# Refining a minibinder against a Bacteroidia sensor of ECF-type sigma factor

The starting design is a three-helix, 76-residue minibinder lying against a mostly helical surface of its target, a sensor of ECF-type sigma factor from Bacteroidia.

Target sequence, possibly a single domain: MKTSLLLLMLTAFSAALSAQSAKEEMDYIQSIFGMEKKAMVAEVVQPDEANMSTFWTLYDSYETQRKALGQKRLELLMTYSEKYEDLTDEQAAHFLKETLAIKQQHDKLLNAYVKKVNKSNGPVTAMRFHQVEIYILSEIRVAIAGGLPFPDTH

Starting binder: MEFNLDFVIRSLRKLINYLEGLLKQEGISEEEREKSERAKARAERDLDLTIKVKESGTVTKEQLQQLIRIAMQFHQ

This is the structural model for those sequences.
């Protein structure tokens, strides 16, 4: 009893420390890529000094909402990775519906912020924001599609 | 069908190079050094995994899950 309880506690403690460390590493890596993306956006978009504060406020708000959609996509992809080898019609319909819904939500979010940037910073700045965002998204979409197995009904 | 993981590999190498640069800075705090060392070690393991999957052309379920997490870091 005592020995089994101690082993269970040590195992749980080790697992908790491991999970916290992995999360900290991931958060730090994501912050580095977030800074890299922001630097690229700054270089391409080049908001005017008069409108710069408004642009970055809109960008940060857009990024917060985009990251929430990215988390939903990650969760969906993780579920797909568990089930793709033996997919039922119902499961396939669900994944397709959810995938298309996330895409539609992201398109709507991006379009809304392009309009806000257009209003605050003018159409050229809005076009640059849209183009750089689509470029980055396209690279991620290719990377994901290239790594995902096609579904199987076995 | 072969994975096209070149973007992921390039991104991980770029991350490793950035972290190596931080680790060479004079005056880096102990906190920043520790974060950068752990992040670099993770990036090196992820790169090794990604290269192995690209070369083999096959992926286990566990490797697929790891690759999805790695790829999602770049635009999450």
């Amino acid at each position: 009893m005592k020995t089994s309880l101690l082993l269970l506690m040590l195992t749980a403690f080790s697992a908790a420390l491991s999970a916290q460390s992995a999360k900290e590493e991931m958060d730090y890596i994501q912050s580095i890529f977030g800074m890299e993306k922001k630097a690229m956006v700054a270089e391409v978009v080049q908001p005017d000094e008069a409108n710069m504060s408004t642009f970055w406020t809109l960008y940060d708000s857009y990024e917060t909402q985009r990251k929430a959609l990215g988390q939903k996509r990650l969760e969906l992809l993780m579920t797909y990775s568990e089930k793709y080898e033996d997919l039922t019609d119902e499961q396939a319909a669900h994944f397709l519906k959810e995938t298309l819904a996330i895409k539609q939500q992201h398109d709507k979010l991006l379009n809304a912020y392009v309009k806000k940037v257009n209003k605050s910073n003018g159409p050229v700045t809005a076009m640059r924001f849209h183009q750089v965002e689509i470029y980055i998204l396209s690279e991620i979409r290719v990377a994901i599609a290239g790594g995902l197995p096609f579904p199987d009904t076995h | 069908m072969e994975f096209n993981l070149d973007f992921v590999i390039r991104s991980l190498r770029k991350l490793i190079n950035y972290l190596e640069g931080l680790l060479k800075q004079e005056g880096i705090s102990e906190e920043e050094r520790e974060k950068s060392e752990r992040a670099k070690a993770r990036a090196e393991r992820d790169l090794d995994l990604t290269i192995k999957v690209k070369e083999s052309g096959t992926v286990t379920k566990e490797q697929l899950q790891q690759l999805i997490r790695i790829a999602m870091q770049f635009h999450q």

All structures and binding outcomes here are computed, not measured.

The binder's first two helices meet a hydrophobic patch formed by target Tyr28, Ile29, Ile32 and Phe33. Its third helix runs along the target from Arg66 to Glu85, while its N-terminal loop rests near target Gly147 and Phe150. Each trial alters the template, meaning the best design so far.

## 1. Positions 3 and 36

The binder takes two swaps: phenylalanine 3 to tyrosine and serine 36 to alanine. Phe3, in the N-terminal loop, lies against target Gly147, and Ser36, in helix 2, hydrogen-bonds to target Tyr28.

The pair is expected to leave affinity about unchanged, so the template stays. Tyr3 only grazes target Gly146, and Ala36 cannot make the hydrogen bond. Neither old contact seems essential, though opposing effects could cancel.

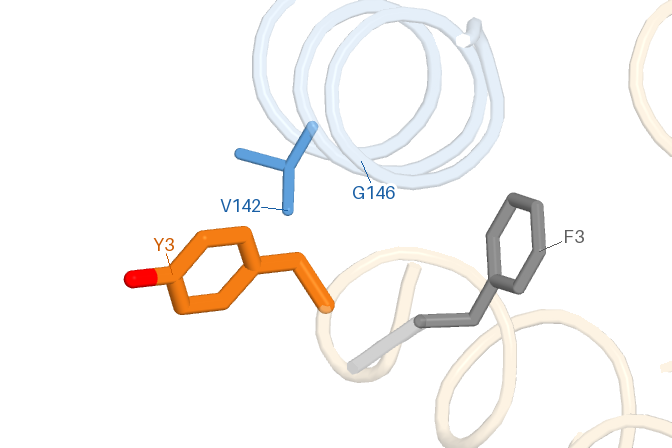
Phenylalanine 3 to tyrosine near target Val142 and Gly146, with the old binder overlaid on the new pose (old side chain gray, new orange, target blue). Here and below, any dashes link polar atoms that lie close in one sampled model; only those that persist from model to model count as bonds in the text.

## 2. Positions 22 and 61

Leucine 22 to tyrosine comes with lysine 61 to threonine. Leu22, in helix 1, brushes target Tyr28. Lys61, in helix 3, forms a salt bridge with target Glu85 and a hydrogen bond to the Glu82 backbone.

Together they are expected to reduce affinity, and both are dropped. Tyr22 remains peripheral, and Thr61 makes neither polar contact. Removing a positive charge beside two glutamates is a plausible cause, but the swaps are not separated.

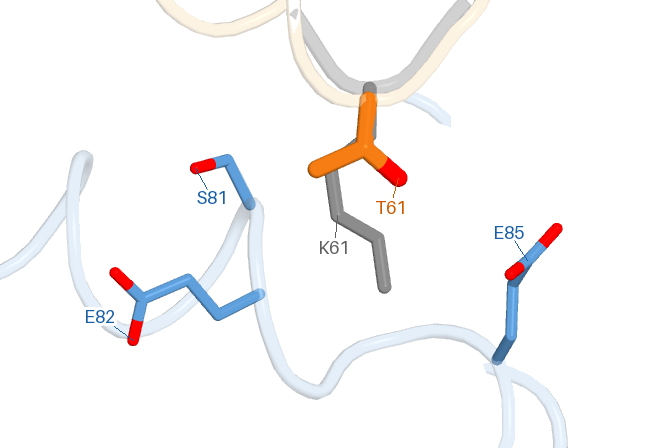
Lysine 61 to threonine beside target Ser81, Glu82 and Glu85.

## 3. Position 38

Arginine 38 to phenylalanine replaces a helix 2 residue that leans on target Glu25.

This swap is expected to reduce affinity and is not kept. The ring still contacts Glu25, but that acidic surface probably prefers a positive charge to a hydrophobic group.

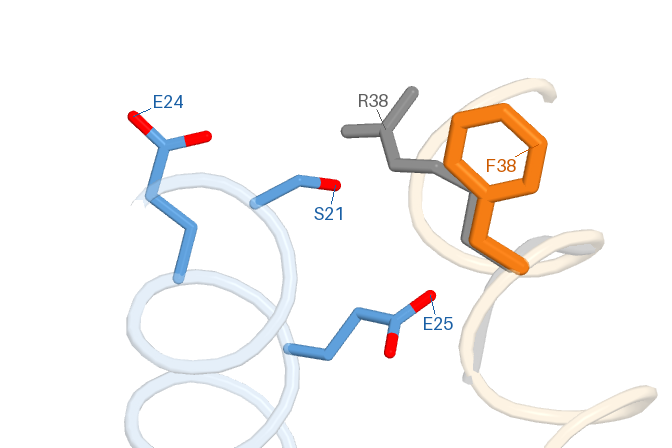
Arginine 38 to phenylalanine near target Ser21, Glu24 and Glu25.

## 4. Position 69

In helix 3, the swap is arginine 69 to methionine, where the arginine rests on target Met78.

Little change in affinity is expected, and the template stands. Met69 keeps that contact and adds target Met26. Apparently either long side chain can cover this spot.

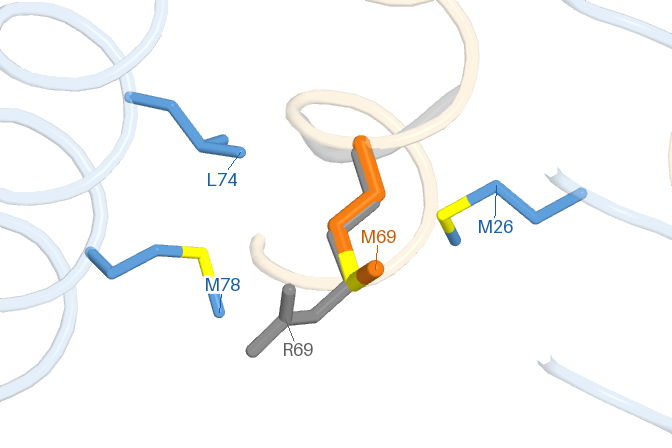
Arginine 69 to methionine among target Met26, Leu74 and Met78.

## 5. Positions 4 and 19

This trial combines asparagine 4 to histidine with leucine 19 to phenylalanine. Asn4, in the loop, just reaches target Gly146, while Leu19, in helix 1, skims target Tyr28 and Ile32.

The combination is expected to reduce affinity and is set aside. His4 meets target Val142, and Phe19 presses against target Tyr28, Ile29 and Ile32. However, binder Ser36 loses its hydrogen bond to Tyr28, and binder Phe7 leaves target Ala143. Added bulk may disturb the fit, though this trial alone cannot say which swap is responsible.

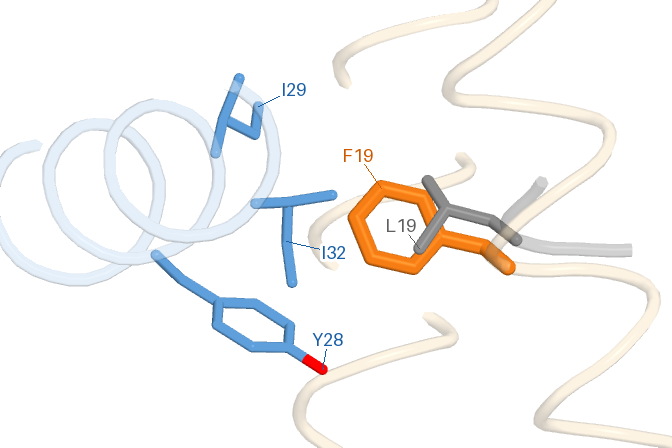
Leucine 19 to phenylalanine against target Tyr28, Ile29 and Ile32.

## 6. Position 18

Tyrosine 18 to alanine changes a helix 1 residue whose ring covers target Ile32.

It is expected to reduce affinity, so tyrosine stays. Ala18 scarcely reaches Ile32, and binder Lys14 loses its salt bridge to target Glu36. A methyl group probably buries too little of the hydrophobic patch.

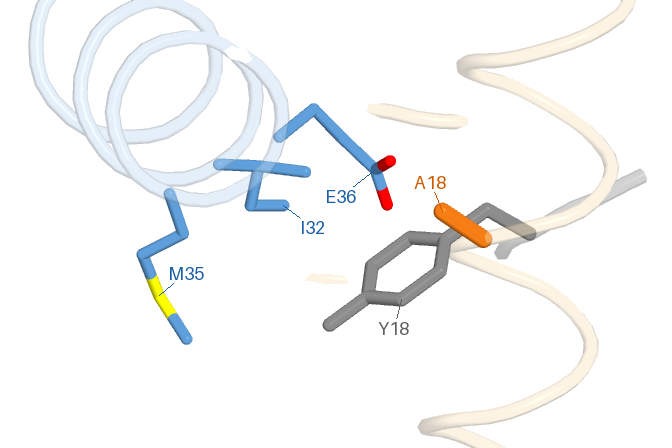
Tyrosine 18 to alanine beside target Ile32, Met35 and Glu36.

## 7. Position 2

Next is glutamate 2 to histidine, at a loop position in glancing contact with target Gly146.

Affinity is expected to stay much the same, and the swap is not adopted. His2 is equally detached, which suggests that neither side chain contributes much.

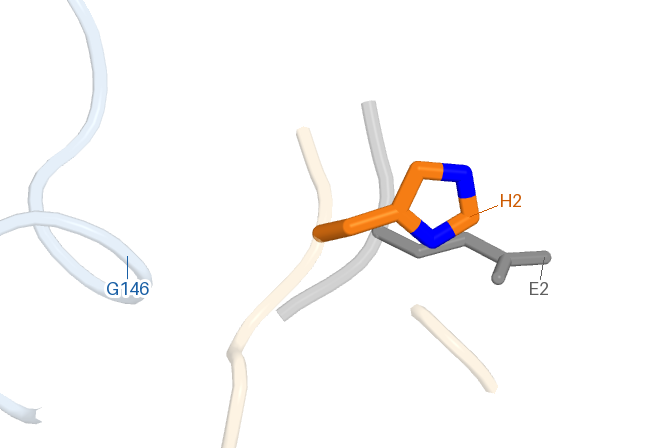
Glutamate 2 to histidine near target Gly146.

## 8. Position 4

Asparagine 4 to histidine now appears alone. In the template, Asn4 makes only marginal contact with target Gly146.

The swap is expected to enhance affinity, and this design becomes the template. His4 forms a backbone-to-backbone hydrogen bond with Gly146, while binder Val8 and Ala71 settle onto target Ala143. Since the bond uses main-chain atoms, histidine may act by changing how the loop sits. The result also implicates Phe19, alone or in combination, in trial 5.

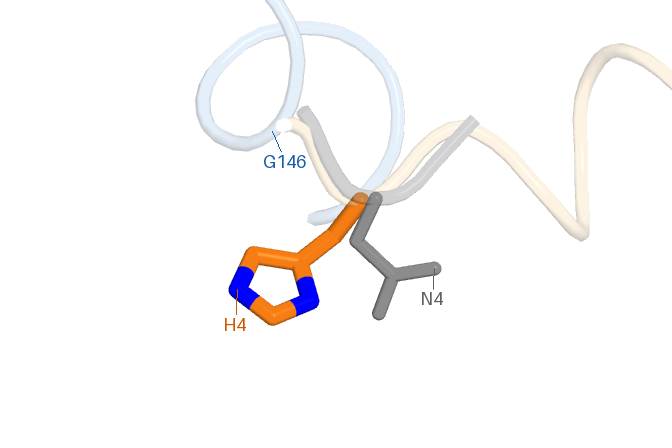
Asparagine 4 to histidine beside target Gly146.

## 9. Position 64

Leucine 64 to tyrosine alters a helix 3 residue seated among target Ser81, Tyr84 and Pro149.

This is expected to reduce affinity greatly, and leucine is retained. Tyr64 loses target Tyr84 and extends toward target Gly147 and Leu148. Binder His4 loses its backbone hydrogen bond, and binder Val8 leaves target Ala143. The ring is probably too large for this niche and disturbs the neighboring loop contacts.

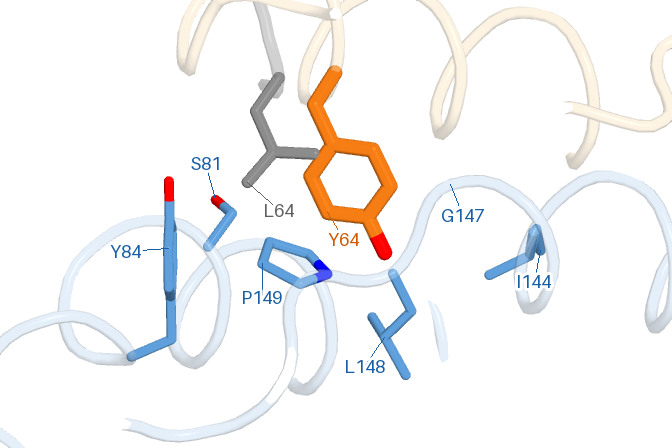
Leucine 64 to tyrosine among target Ser81, Tyr84, Gly147, Leu148 and Pro149.

## 10. Position 15

In helix 1, the swap is leucine 15 to valine. The leucine contacts target Ile29, Ile32 and Phe33.

Valine is expected to enhance affinity and joins His4 in the template. It keeps both isoleucine contacts but gives up Phe33. The loop also rearranges: binder Met1 and Phe3 meet target Gly146, and His4 trades its backbone hydrogen bond for contact with target Val142. A smaller side chain may let the helix seat more comfortably, although the contacts do not clearly explain the gain.

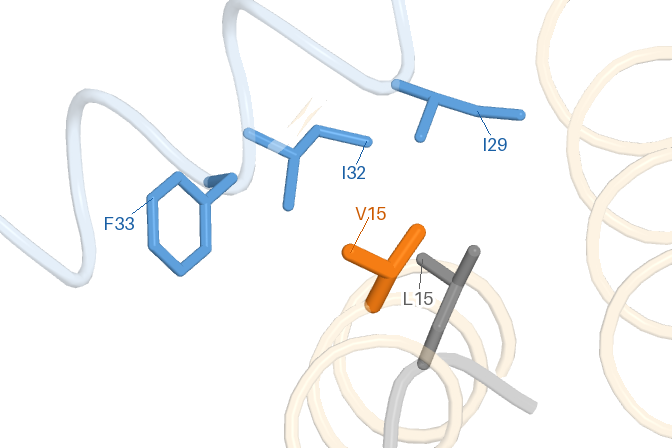
Leucine 15 to valine facing target Ile29, Ile32 and Phe33.

## 11. Position 72

Methionine 72 to glutamate changes a helix 3 residue surrounded by target Gly70, Arg73, Leu74, Leu77 and Ile144.

The change is expected to reduce affinity and is discarded. Glu72 keeps most of those neighbors and even forms a salt bridge with Arg73. That pairing probably cannot repay the cost of stripping water from a carboxylate in a largely hydrophobic pocket.

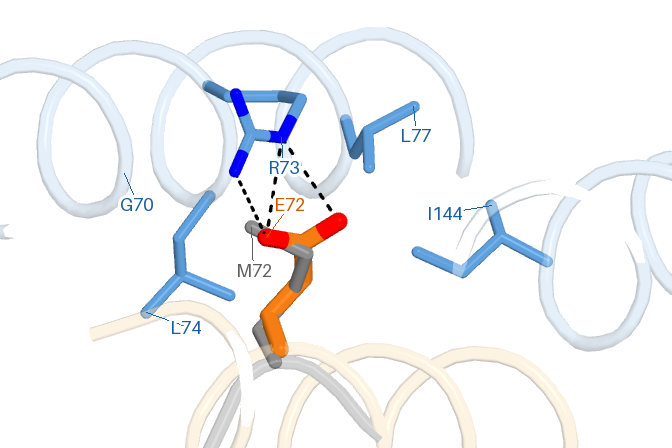
Methionine 72 to glutamate among target Gly70, Arg73, Leu74, Leu77 and Ile144.

## 12. Position 4

Histidine 4 to leucine replaces the loop residue now resting on target Val142.

Leucine is expected to reduce affinity, so histidine remains. Leu4 turns to target Ala143 and Gly147, and binder Phe3 moves from target Gly146 and Gly147 to Val142. Histidine may support a better loop arrangement than either leucine or asparagine.

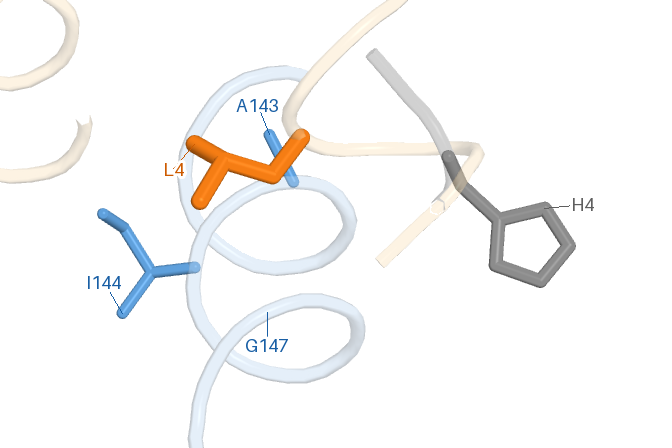
Histidine 4 to leucine near target Ala143, Ile144 and Gly147, with the old binder overlaid on the new pose.

## 13. Position 35

Lysine 35 to methionine falls in helix 2, where the lysine lies along target Tyr28.

No appreciable shift in affinity is expected, and the template is unchanged. The methionine keeps Tyr28 and adds target Glu24. Lysine's hydrocarbon stem presumably covers the ring about as well.

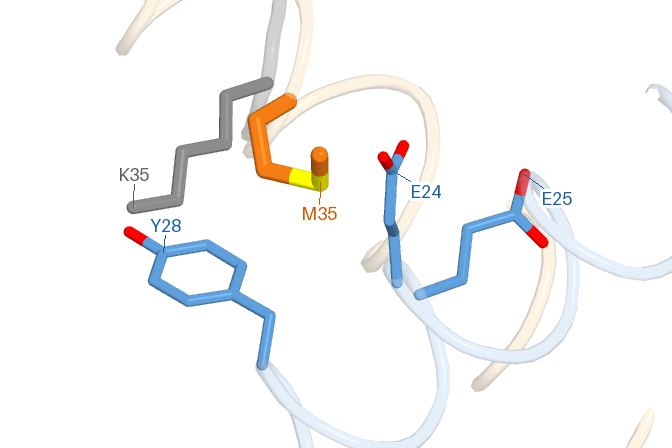
Lysine 35 to methionine beside target Glu24, Glu25 and Tyr28.

## 14. Position 7

The swap is phenylalanine 7 to asparagine. From helix 1, Phe7 spans target Phe33, Glu139 and Ile140.

This is expected to reduce affinity and is not carried forward. Asn7 hydrogen-bonds to the Glu139 backbone but loses the ring's packing. One polar contact seems a poor exchange for hydrophobic burial between two target helices.

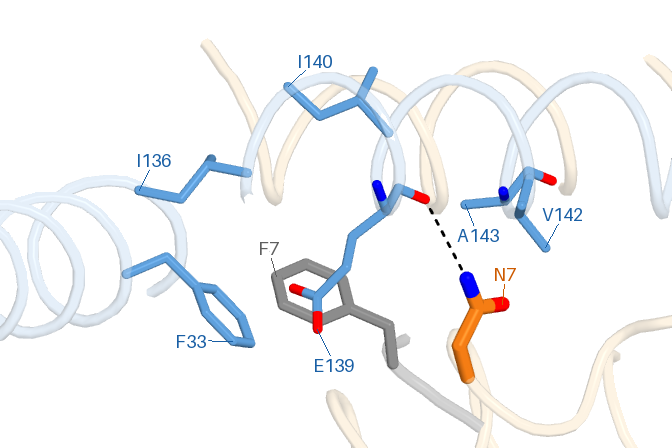
Phenylalanine 7 to asparagine near target Phe33, Glu139, Ile140 and Ala143.

## 15. Positions 35 and 71

Lysine 35 to leucine is paired with alanine 71 to isoleucine. Lys35 lies on target Tyr28, and Ala71, in helix 3, touches target Ile144.

The two are expected to enhance affinity, and both enter the template. Leu35 contacts target Glu24 and Tyr28, while Ile71 reaches target Ile140, Ala143 and Ile144. Binder Ser36 and Arg38 gain hydrogen bonds to target Tyr28 and Ser21, respectively. Isoleucine may fill spare hydrophobic space while leucine covers the tyrosine ring, but neither swap is tested alone, so the credit belongs to the pair.

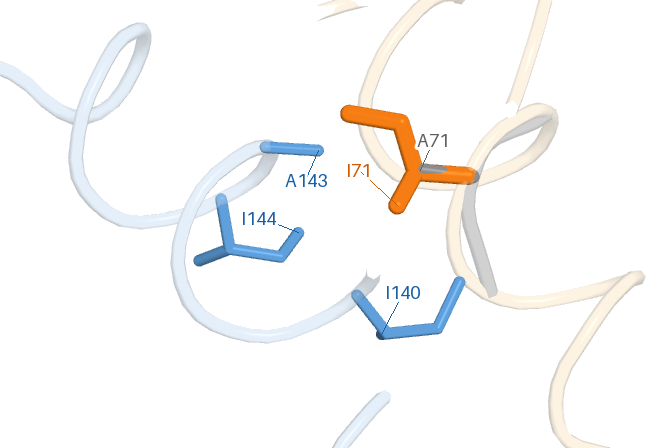
Alanine 71 to isoleucine against target Ile140, Ala143 and Ile144.

## 16. Positions 14 and 15

Helix 1 takes lysine 14 to arginine and valine 15 to leucine. Lys14 now only brushes target Glu36, and Val15 contacts target Ile29 and Ile32.

These swaps are expected to reduce affinity, and the template holds. Arg14 forms a salt bridge with Glu36. Leu15 regains target Phe33, while binder Phe7 loses it. Leucine may compete with Phe7 for that ring, consistent with trial 10, though arginine's own effect is unknown.

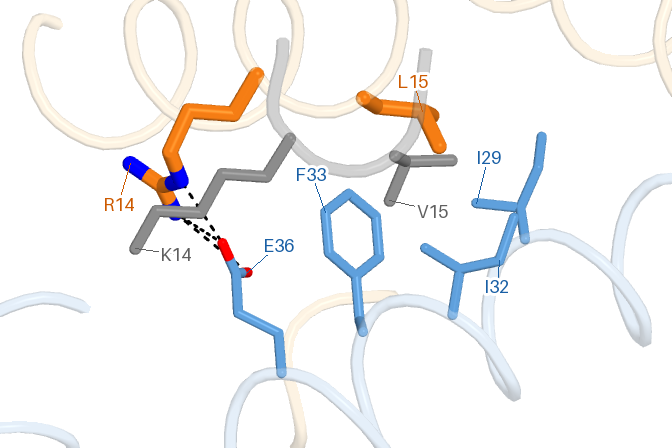
Valine 15 to leucine and lysine 14 to arginine beside target Ile29, Ile32, Phe33 and Glu36.

## What this target wants from a binder

The best design comes from trial 15. It carries His4, Val15, Leu35 and Ile71, which together are expected to enhance affinity greatly over the start, and its interface is predicted with confidence.

Final binder: MEFHLDFVIRSLRKVINYLEGLLKQEGISEEERELSERAKARAERDLDLTIKVKESGTVTKEQLQQLIRIIMQFHQ

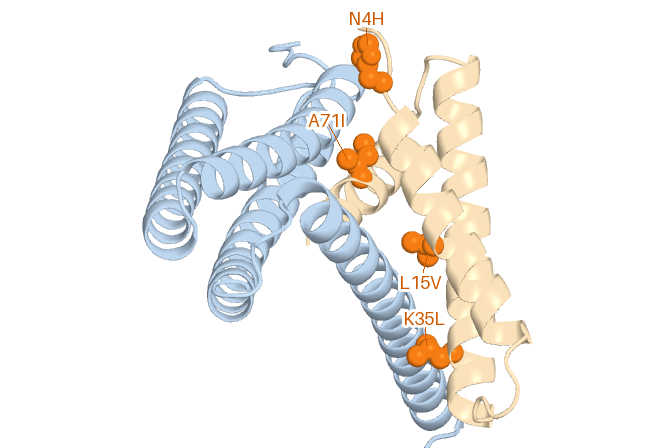
The final complex, with the target pale blue, the binder pale orange and side chains that differ from the start as orange spheres.

The predictions favor a hydrophobic interface with closely matched side-chain sizes. On the target patch from Tyr28 to Phe33, that means aromatic rings at binder positions 7 and 18 and a compact valine at 15. Along helix 3, they favor leucine at 64 and an uncharged methionine at 72. Aliphatic side chains at 35 and 71 are favored as a pair.

At the edges, the predictions prefer histidine at binder position 4 and positive charges facing target glutamates, at 38 and probably 61. Positions 2 and 69 tolerate the swaps tried.

They disfavor aromatic rings at 64, 38 and probably 19, polar replacements at 7 and 72, and truncation at 18. In these models, a new hydrogen bond or salt bridge does not make up for a poorer hydrophobic fit.